Varying a nanobody against an anti-sigma factor antagonist

The target is an anti-sigma factor antagonist from Cryptosporangium, possibly a single domain of it: MNLSVIVSNAGEADNVGVLRLSGELDIATSGTLRQSLDALRDQGRENLVLDLSGVTFCDSTGLGTVATHARWVMQVGGALVVCGLRPDVEAVFAISGLSTVLPTATSLDHAVELAAAGTSPN

The starting nanobody, numbered sequentially along its chain: QVQLVESGGGLVQPGGSLRLSCAASGSDVSKYDHGWYRQAPGKQRELVAHIAIDGGTNYADSVKGRFTISRDNAKNTVYLQMNSLKPEDTAVYYCNEKKPEPWEGGLGFIFRTLSWGQGTQVTVSS

Predicted complex (target, then binder):
């Protein structure tokens, strides 16, 4: 079981960070995601896209990692937008209730547009 | 049209203090969230402090205990008190005004920035 987390910027002017995940997000791998999210939090990067299009499995520990960071983002008036959910992972997000409180998008481009609303004037 | 004007930056020695002001016009600061951000050369803009409509505050870990955000509704101004300044705090500091908006597709919110200030330089150097 492996998880790859690649961190990039959507565009330098927008100040939106993108985390692209590939693999399985679970108790064995969630530490990799948490480390990347903690580093972005320490850098004050509150507008983020979490691209889960490469995620084939997510358990409750993986969901908890996302939820913990989402709480921080909401407290500071930022955005954590999720995109690319595969149907079985989407079902897990829905059962947990997380999909009702996190902005979600079907595409990366739309997710970036949503996250950028907090970084750019009108 | 909302306008935000930052002031109070300058050169200060390590361990010193500065108070930044963000004066708003065209809006009532009591009705919105505000944030202080900073950007050092070659780095991304980072959140420093946030004050919500209800007065709740949150801080980046790097400034917690040293910086305080506050809002004076009578003066229509948001402040950032910066104590125990370190060279790592050197940056241009910006304030913004934002509001939560419901987004289509769920119960969540997107925070929309209404305006950014022009920035004020803070330099911490011996």
């Amino acid at each position: 079981m492996n998880l790859s987390v690649i961190v990039s910027n959507a565009g330098e002017a927008d100040n939106v960070g993108v985390l692209r995940l590939s693999g399985e997000l679970d108790i064995a791998t969630s530490g990799t995601l948490r480390q990347s999210l903690d580093a972005l939090r320490d850098q004050g990067r509150e507008n983020l896209v979490l691209d889960l299009s490469g995620v084939t499995f997510c358990d409750s520990t993986g969901l908890g990692t996302v939820a913990t960071h989402a709480r921080w983002v909401m407290q500071v008036g930022g955005a954590l937008v999720v995109c690319g959910l595969r149907p079985d992972v989407e079902a897990v997000f829905a059962i947990s209730g997380l999909s009702t409180v996190l902005p979600t998008a079907t595409s990366l481009d739309h997710a970036v547009e949503l996250a950028a609303a907090g970084t750019s004037p009108n | 049209q909302v306008q935000l004007v930052e002031s109070g930056g300058g050169l200060v020695q390590p361990g010193g203090s500065l108070r930044l002001s963000c004066a708003a016009s065209g809006s009532d600061v009591s009705k919105y969230d505000h944030g202080w951000y900073r950007q050092a050369p070659g780095k991304q803009r980072e959140l420093v402090a946030h004050i919500a409509i209800d007065g709740g505050t949150n801080y980046a870990d790097s400034v917690k205990g040293r910086f305080t955000i506050s809002r004076d509704n009578a003066k229509n101004t948001v402040y950032l008190q910066m104590n125990s300044l370190k060279p790592e705090d050197t940056a241009v500091y910006y304030c913004n005004e934002k509001k939560p908006e419901p987004w289509e597709g769920g119960l969540g919110f997107i925070f929309r920035t209404l305006s950014w200030g022009q920035g004020t330089q803070v330099t911490v150097s011996s």

All structures and outcomes here are computed, and none has been measured in an experiment.

The first variant makes the replacements I110T and F111M in CDR3. Ile110 rests on the target's Pro103, while Phe111 lies against the target's Met74 and Gly77 and pairs backbones with its Gly118. The variant comes out far behind in the prediction, and the starting nanobody remains the working design. No reliable placement emerges, so new contacts are unknown. Losing a nonpolar surface and a flat ring together may loosen this patch.

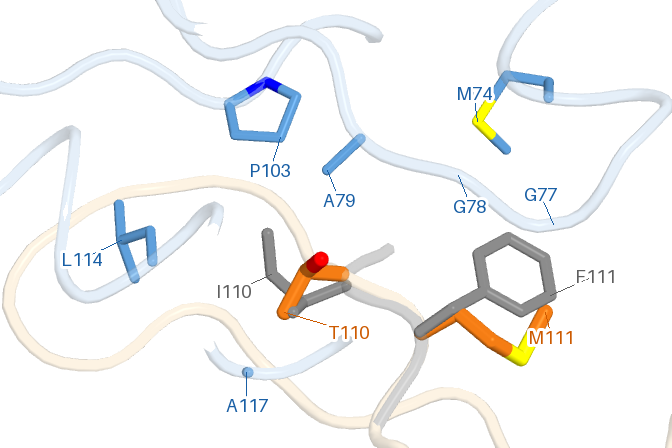
I110T and F111M laid onto the earlier pose near the target's Met74, Gly77 and Pro103, with old side chains gray, new ones orange and target residues blue. Throughout, dashed lines are the polar contacts of just the one model drawn; a bond that most other predictions lack is treated as absent in the text.

Next come W103Y, G108Y and T113H, all in CDR3. Trp103 covers the target's Leu102 and Pro103, Gly108 grazes its Thr100 and Val101, and Thr113 hydrogen-bonds to its backbone at Ala117 and Gly118. The set is computed to be strongly unfavorable and is dropped. The pose is uncertain, though rings at 108 and 113 could crowd a close backbone approach.

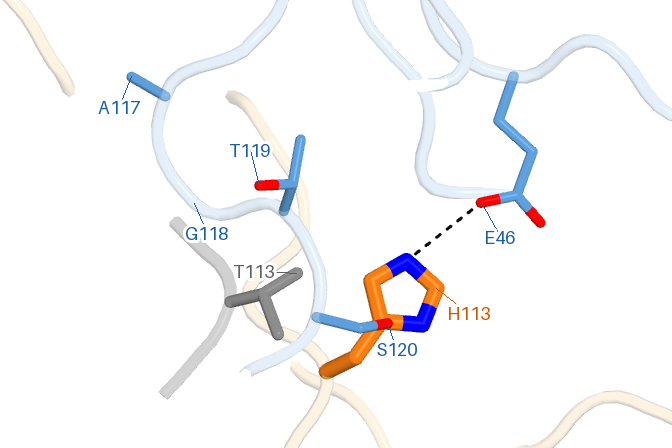
T113H beside the target's Ala117, Gly118 and Thr119.

Another CDR3 variant combines K98Y, G106A and R112Y. Lys98 hydrogen-bonds to the backbone of the target's Val76 and Gly77, while Gly106 and Arg112 only brush its Thr100 and Ala117, respectively. This variant ranks far worse and is set aside. It has no dependable pose, but tyrosine plausibly cannot reproduce the bonds of lysine's flexible, charged tip.

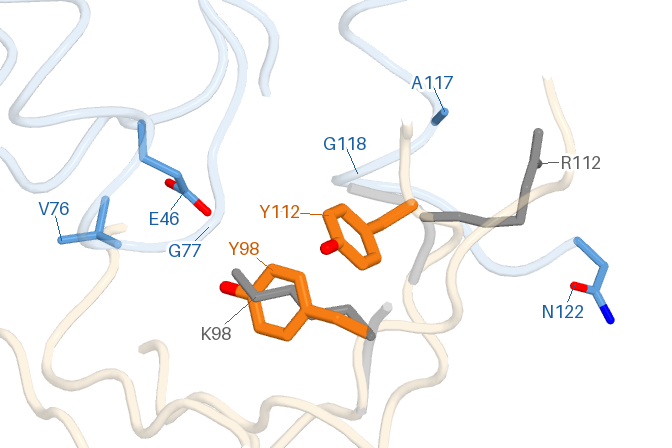
K98Y and R112Y laid onto the earlier pose near the target's Val76, Gly77 and Ala117.

K98S with W103Y changes the same lysine and the tryptophan over the target's Leu102 and Pro103. The pair falls far behind in the prediction and is discarded, with no trustworthy complex to inspect. Serine is probably too short to reach the backbone that Lys98 holds, although W103Y may contribute.

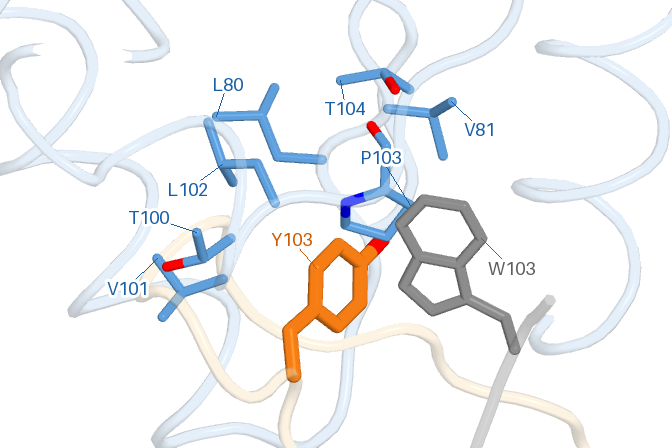
W103Y laid onto the earlier pose by the target's Leu102 and Pro103.

H50F in CDR2 accompanies W103L and L114Y. His50 hydrogen-bonds to the target's Gln75 backbone and leans on its Val76 and Gly77. Trp103 covers the target's Leu102 and Pro103, and the binder's Leu114 skims the target's Pro121. The combination is computed to be highly unfavorable and is not kept. Its placement is unresolved, but phenylalanine lacks histidine's hydrogen-bonding nitrogens, one possible cost.

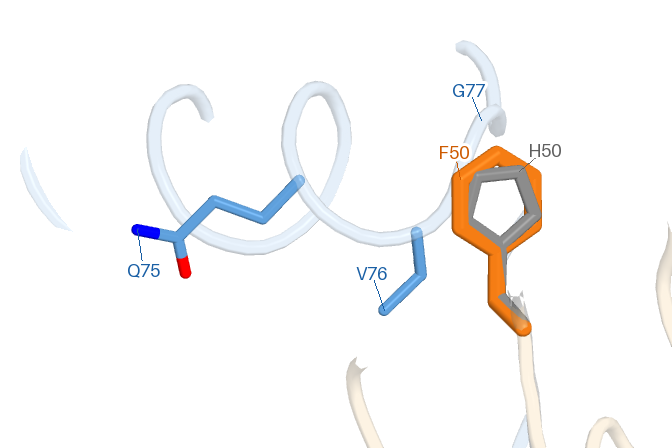
H50F laid onto the earlier pose next to the target's Gln75, Val76 and Gly77.

W103Q and L107I alter that tryptophan again, along with a leucine whose backbone pairs with the target's Thr100. The variant ranks much worse, leaving the working design unchanged. With no credible pose, contacts cannot explain the result; isoleucine's branch near the backbone might constrain the loop.

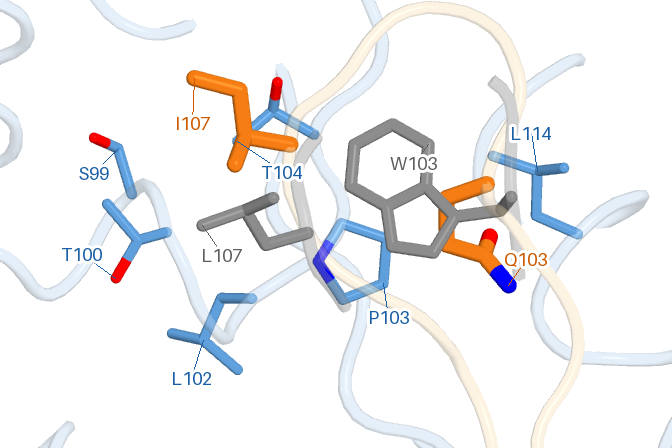
W103Q and L107I near the target's Thr100, Leu102 and Pro103.

N58G is paired with G108Y. Asn58, in CDR2, hydrogen-bonds to the target's Gln75 backbone and touches its Gln75 and Val76, while Gly108 lies lightly by its Thr100 and Val101. The prediction puts this variant far behind, and it is dropped. The pose is again unsettled. Removing asparagine's amide or adding bulk at 108 could be responsible.

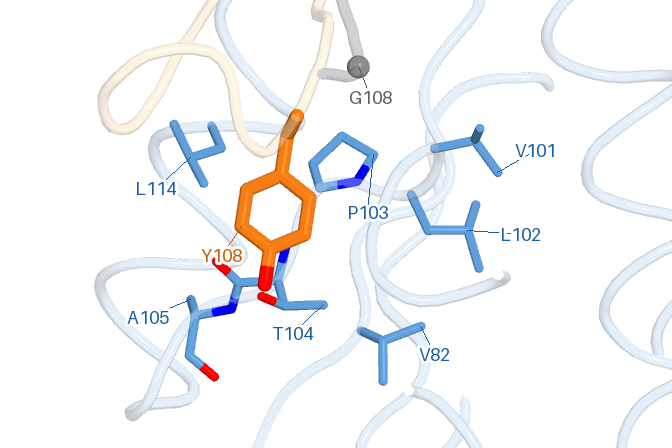
G108Y laid onto the earlier pose near the target's Val101, Leu102 and Pro103.

G106T and I110V enlarge the glycine near the target's Thr100 and shorten the isoleucine on its Pro103. They are computed to be very unfavorable and are not retained. No firm placement is found. The loop may need glycine's flexibility, or valine may cover the proline too thinly.

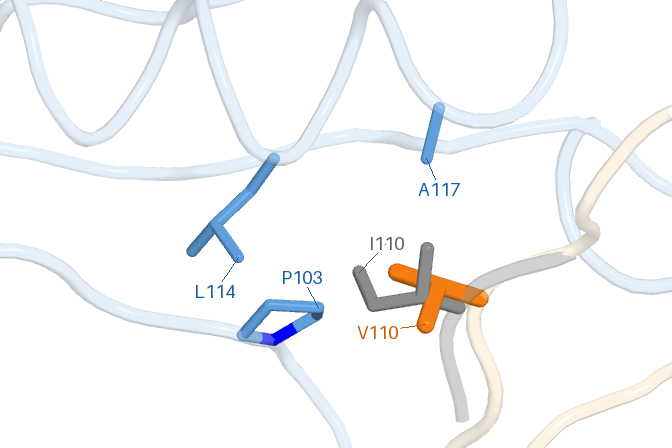
I110V beside the target's Pro103, Leu114 and Ala117.

G108L, F111I and R112P change the glycine near the target's Thr100, the ring on its Met74 and Gly77, and the arginine brushing its Ala117. The variant ranks far worse and is discarded, without a reliable pose. Proline restricts the backbone and lacks an amide hydrogen, which could disturb a stretch that pairs with the target's backbone.

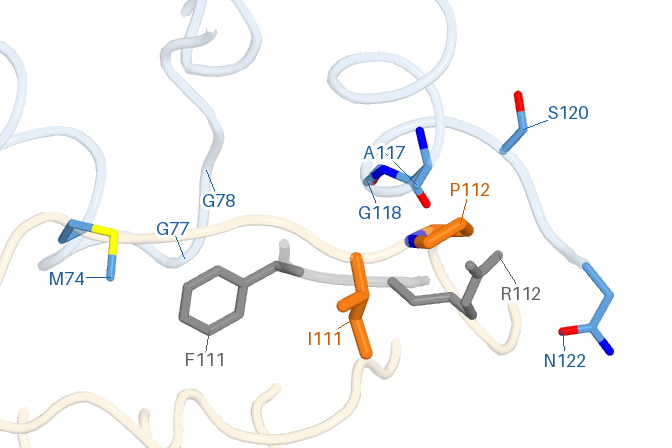
F111I and R112P laid onto the earlier pose near the target's Met74, Gly77 and Gly118.

The next variant carries D33H, L107K and F111H. Asp33, in CDR1, has no lasting target contact. Leu107 pairs backbones with the target's Thr100, and Phe111 sits on its Met74 and Gly77. This set comes out ahead in the prediction and becomes the working design. His111 preserves the ring's packing and the backbone bond to the target's Gly118, and adds a hydrogen bond to its Gly78 backbone. Lys107 rests against the target's Thr100 in place of the backbone pairing, and His33 makes no steady contact. A polar ring beside exposed backbone is a likely source of the gain, though it is not tested alone.

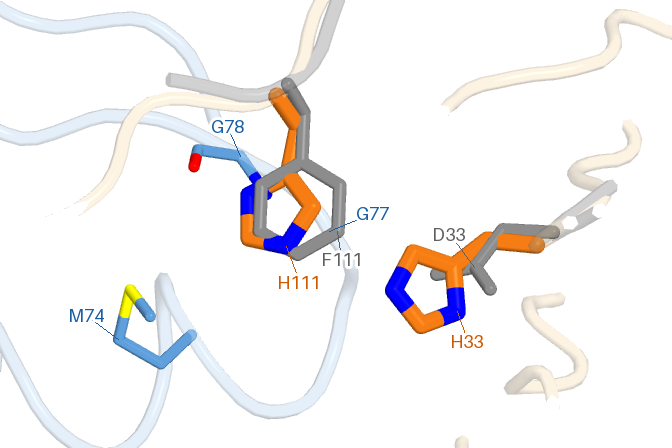
F111H and D33H, with the target's Met74, Gly77 and Gly78.

D28I, I110L and H111F follow. Asp28, in CDR1, has no stable target contact, Ile110 now touches the target's Ala79 and Pro103, and His111 bonds to its Gly78. The variant ranks worse, so the working design stands. Ile28 gains no steady contact, and Leu110 trades the target's Ala79 for its Leu114. Phe111 still packs but loses the Gly78 bond, and Lys98 loses its bond to the target's Val76. These missing hydrogen bonds may explain the decline.

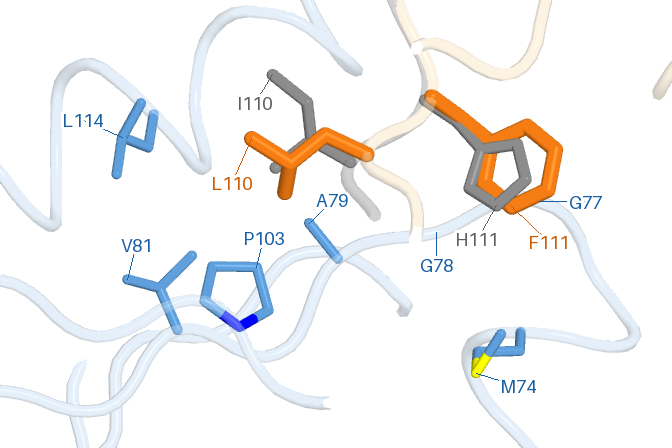
H111F and I110L among the target's Met74, Gly78, Ala79, Pro103 and Leu114.

I110L is then combined with T113V. Ile110 contacts the target's Ala79 and Pro103, while Thr113 bonds to its backbone at Ala117 and Gly118 and lies against the latter. The pair is computed to be favorable, and both replacements enter the working design. Leu110 touches the target's Pro103 and Leu114. Val113 gives up the Gly118 bond but keeps the Ala117 pairing and nestles along the target from Gly118 to Pro121. The binder's Phe109 also gains packing and a backbone bond to the target's Leu80, although His50 and Gly108 lose hydrogen bonds. Broader nonpolar contact may outweigh those losses.

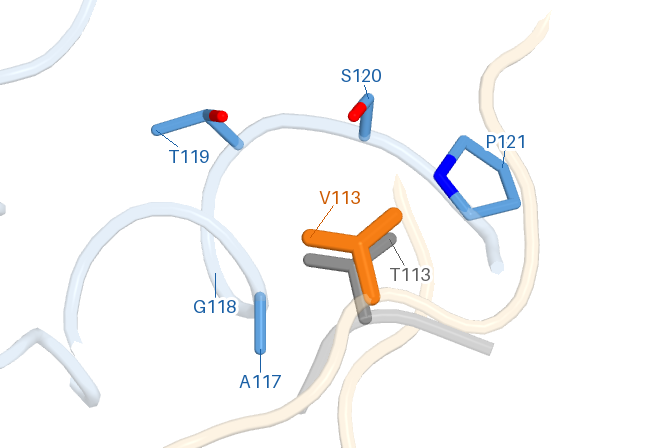
T113V along the target's Ala117 to Pro121.

P100K, W103T and L110I are applied to this design. Pro100 has no persistent contact, Trp103 lies on the target's Pro103, and Leu110 touches its Pro103 and Leu114. The variant ranks better and becomes the working design. Lys100 reaches the target's Met74, Thr103 maintains the proline contact, and Ile110 regains the target's Ala79 while leaving its Leu114. Framework Gln44 adds a bond to the target's Asp14 backbone, though Lys98 loses a salt bridge with the target's Glu46. The added packing may help, and tryptophan is evidently dispensable at 103 in this setting.

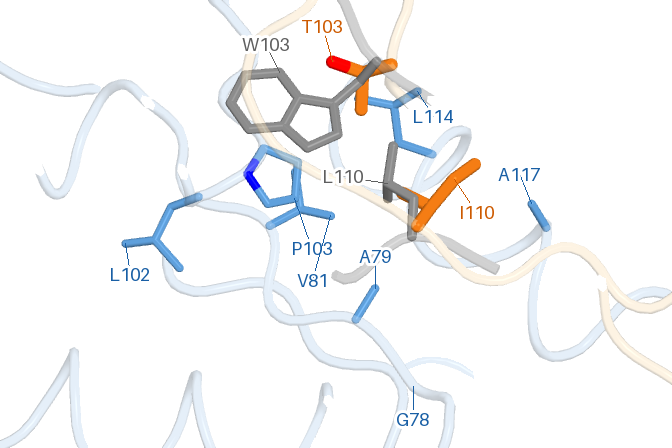
L110I and W103T near the target's Ala79, Leu102 and Pro103.

I110L and H111F now appear alone, changing the isoleucine on the target's Ala79 and Pro103 and the histidine bonded to its Gly78 and Gly118. The variant comes out behind in the prediction and is not adopted. Leu110 touches only the target's Leu114, and Phe111 keeps its packing but loses the bonds to both glycines. Since I110L also occurs in a favorable variant, losing histidine is the likelier cause.

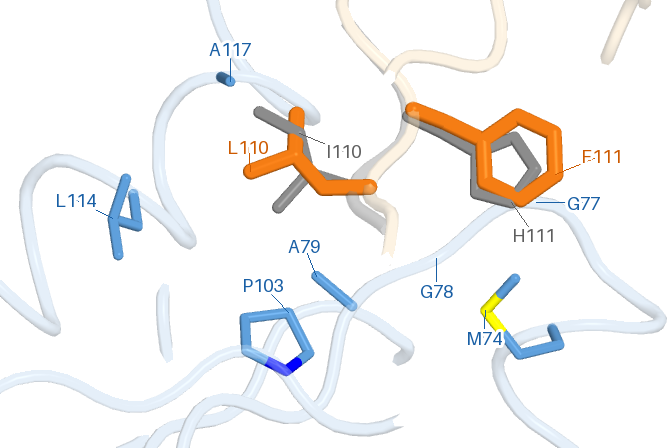
H111F and I110L near the target's Met74, Gly78, Pro103 and Leu114.

K100F and R112M replace the lysine on the target's Met74 and the arginine now resting on its Ala117. They are computed to be strongly unfavorable, and the working design stays. Phe100 still meets the methionine, but Met112 only grazes the target's Ala117 and Asn122. Despite some new CDR3 contacts, Gln44 and Lys98 lose their bonds to the target's Asp14 and Val76, respectively. Removing these positive charges may shift the loop, but the contacts do not fully explain so large a drop.

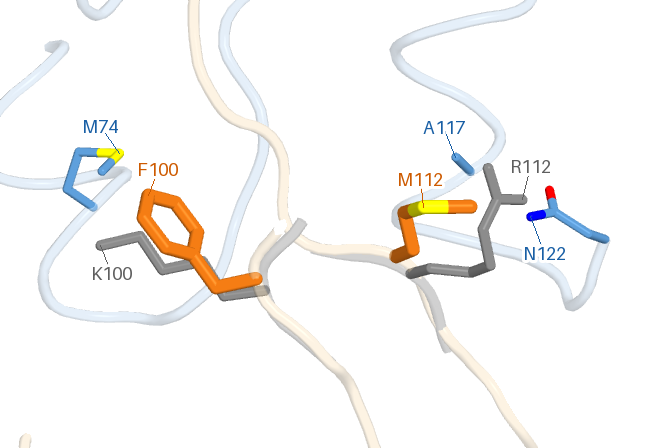
K100F and R112M beside the target's Met74, Ala117 and Asn122.

The best design carries D33H, P100K, W103T, L107K, F111H and T113V. It ranks far better than the start, with a confidently predicted interface: QVQLVESGGGLVQPGGSLRLSCAASGSDVSKYHHGWYRQAPGKQRELVAHIAIDGGTNYADSVKGRFTISRDNAKNTVYLQMNSLKPEDTAVYYCNEKKKEPTEGGKGFIHRVLSWGQGTQVTVSS

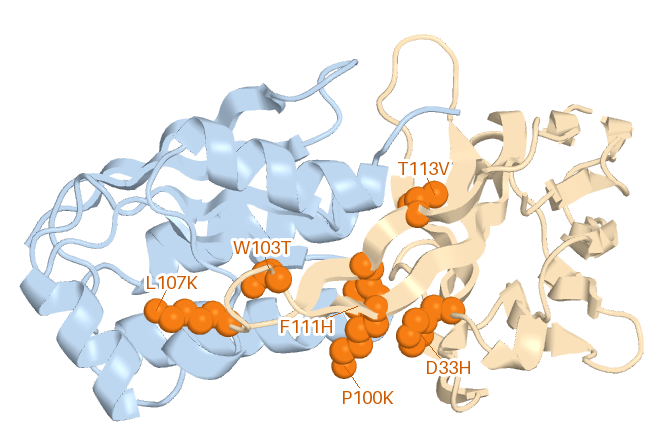
The final complex, with the target pale blue, the binder pale orange and side chains that differ from the start as orange spheres.

Against this target, the predictions favor side chains that hydrogen-bond to the exposed backbone from its Gln75 to Gly78: the binder's His50, Asn58, Lys98 and His111, whose ring also covers the target's Met74. They favor isoleucine or leucine at 110 by the target's Pro103, and valine at 113, whose backbone pairs with the target's Ala117. The best design also has threonine at 103 and long, positively charged side chains at 100 and 112. Its framework Tyr37 holds the target's Glu46, and its Leu47 holds the target's Gly44 and Val76.

The predictions disfavor variants that enlarge Gly106 or Gly108, shrink Ile110, replace Lys98 or Arg112, or put a purely nonpolar side chain at 111. Every replacement came with others, so these preferences remain inferences about predicted binding.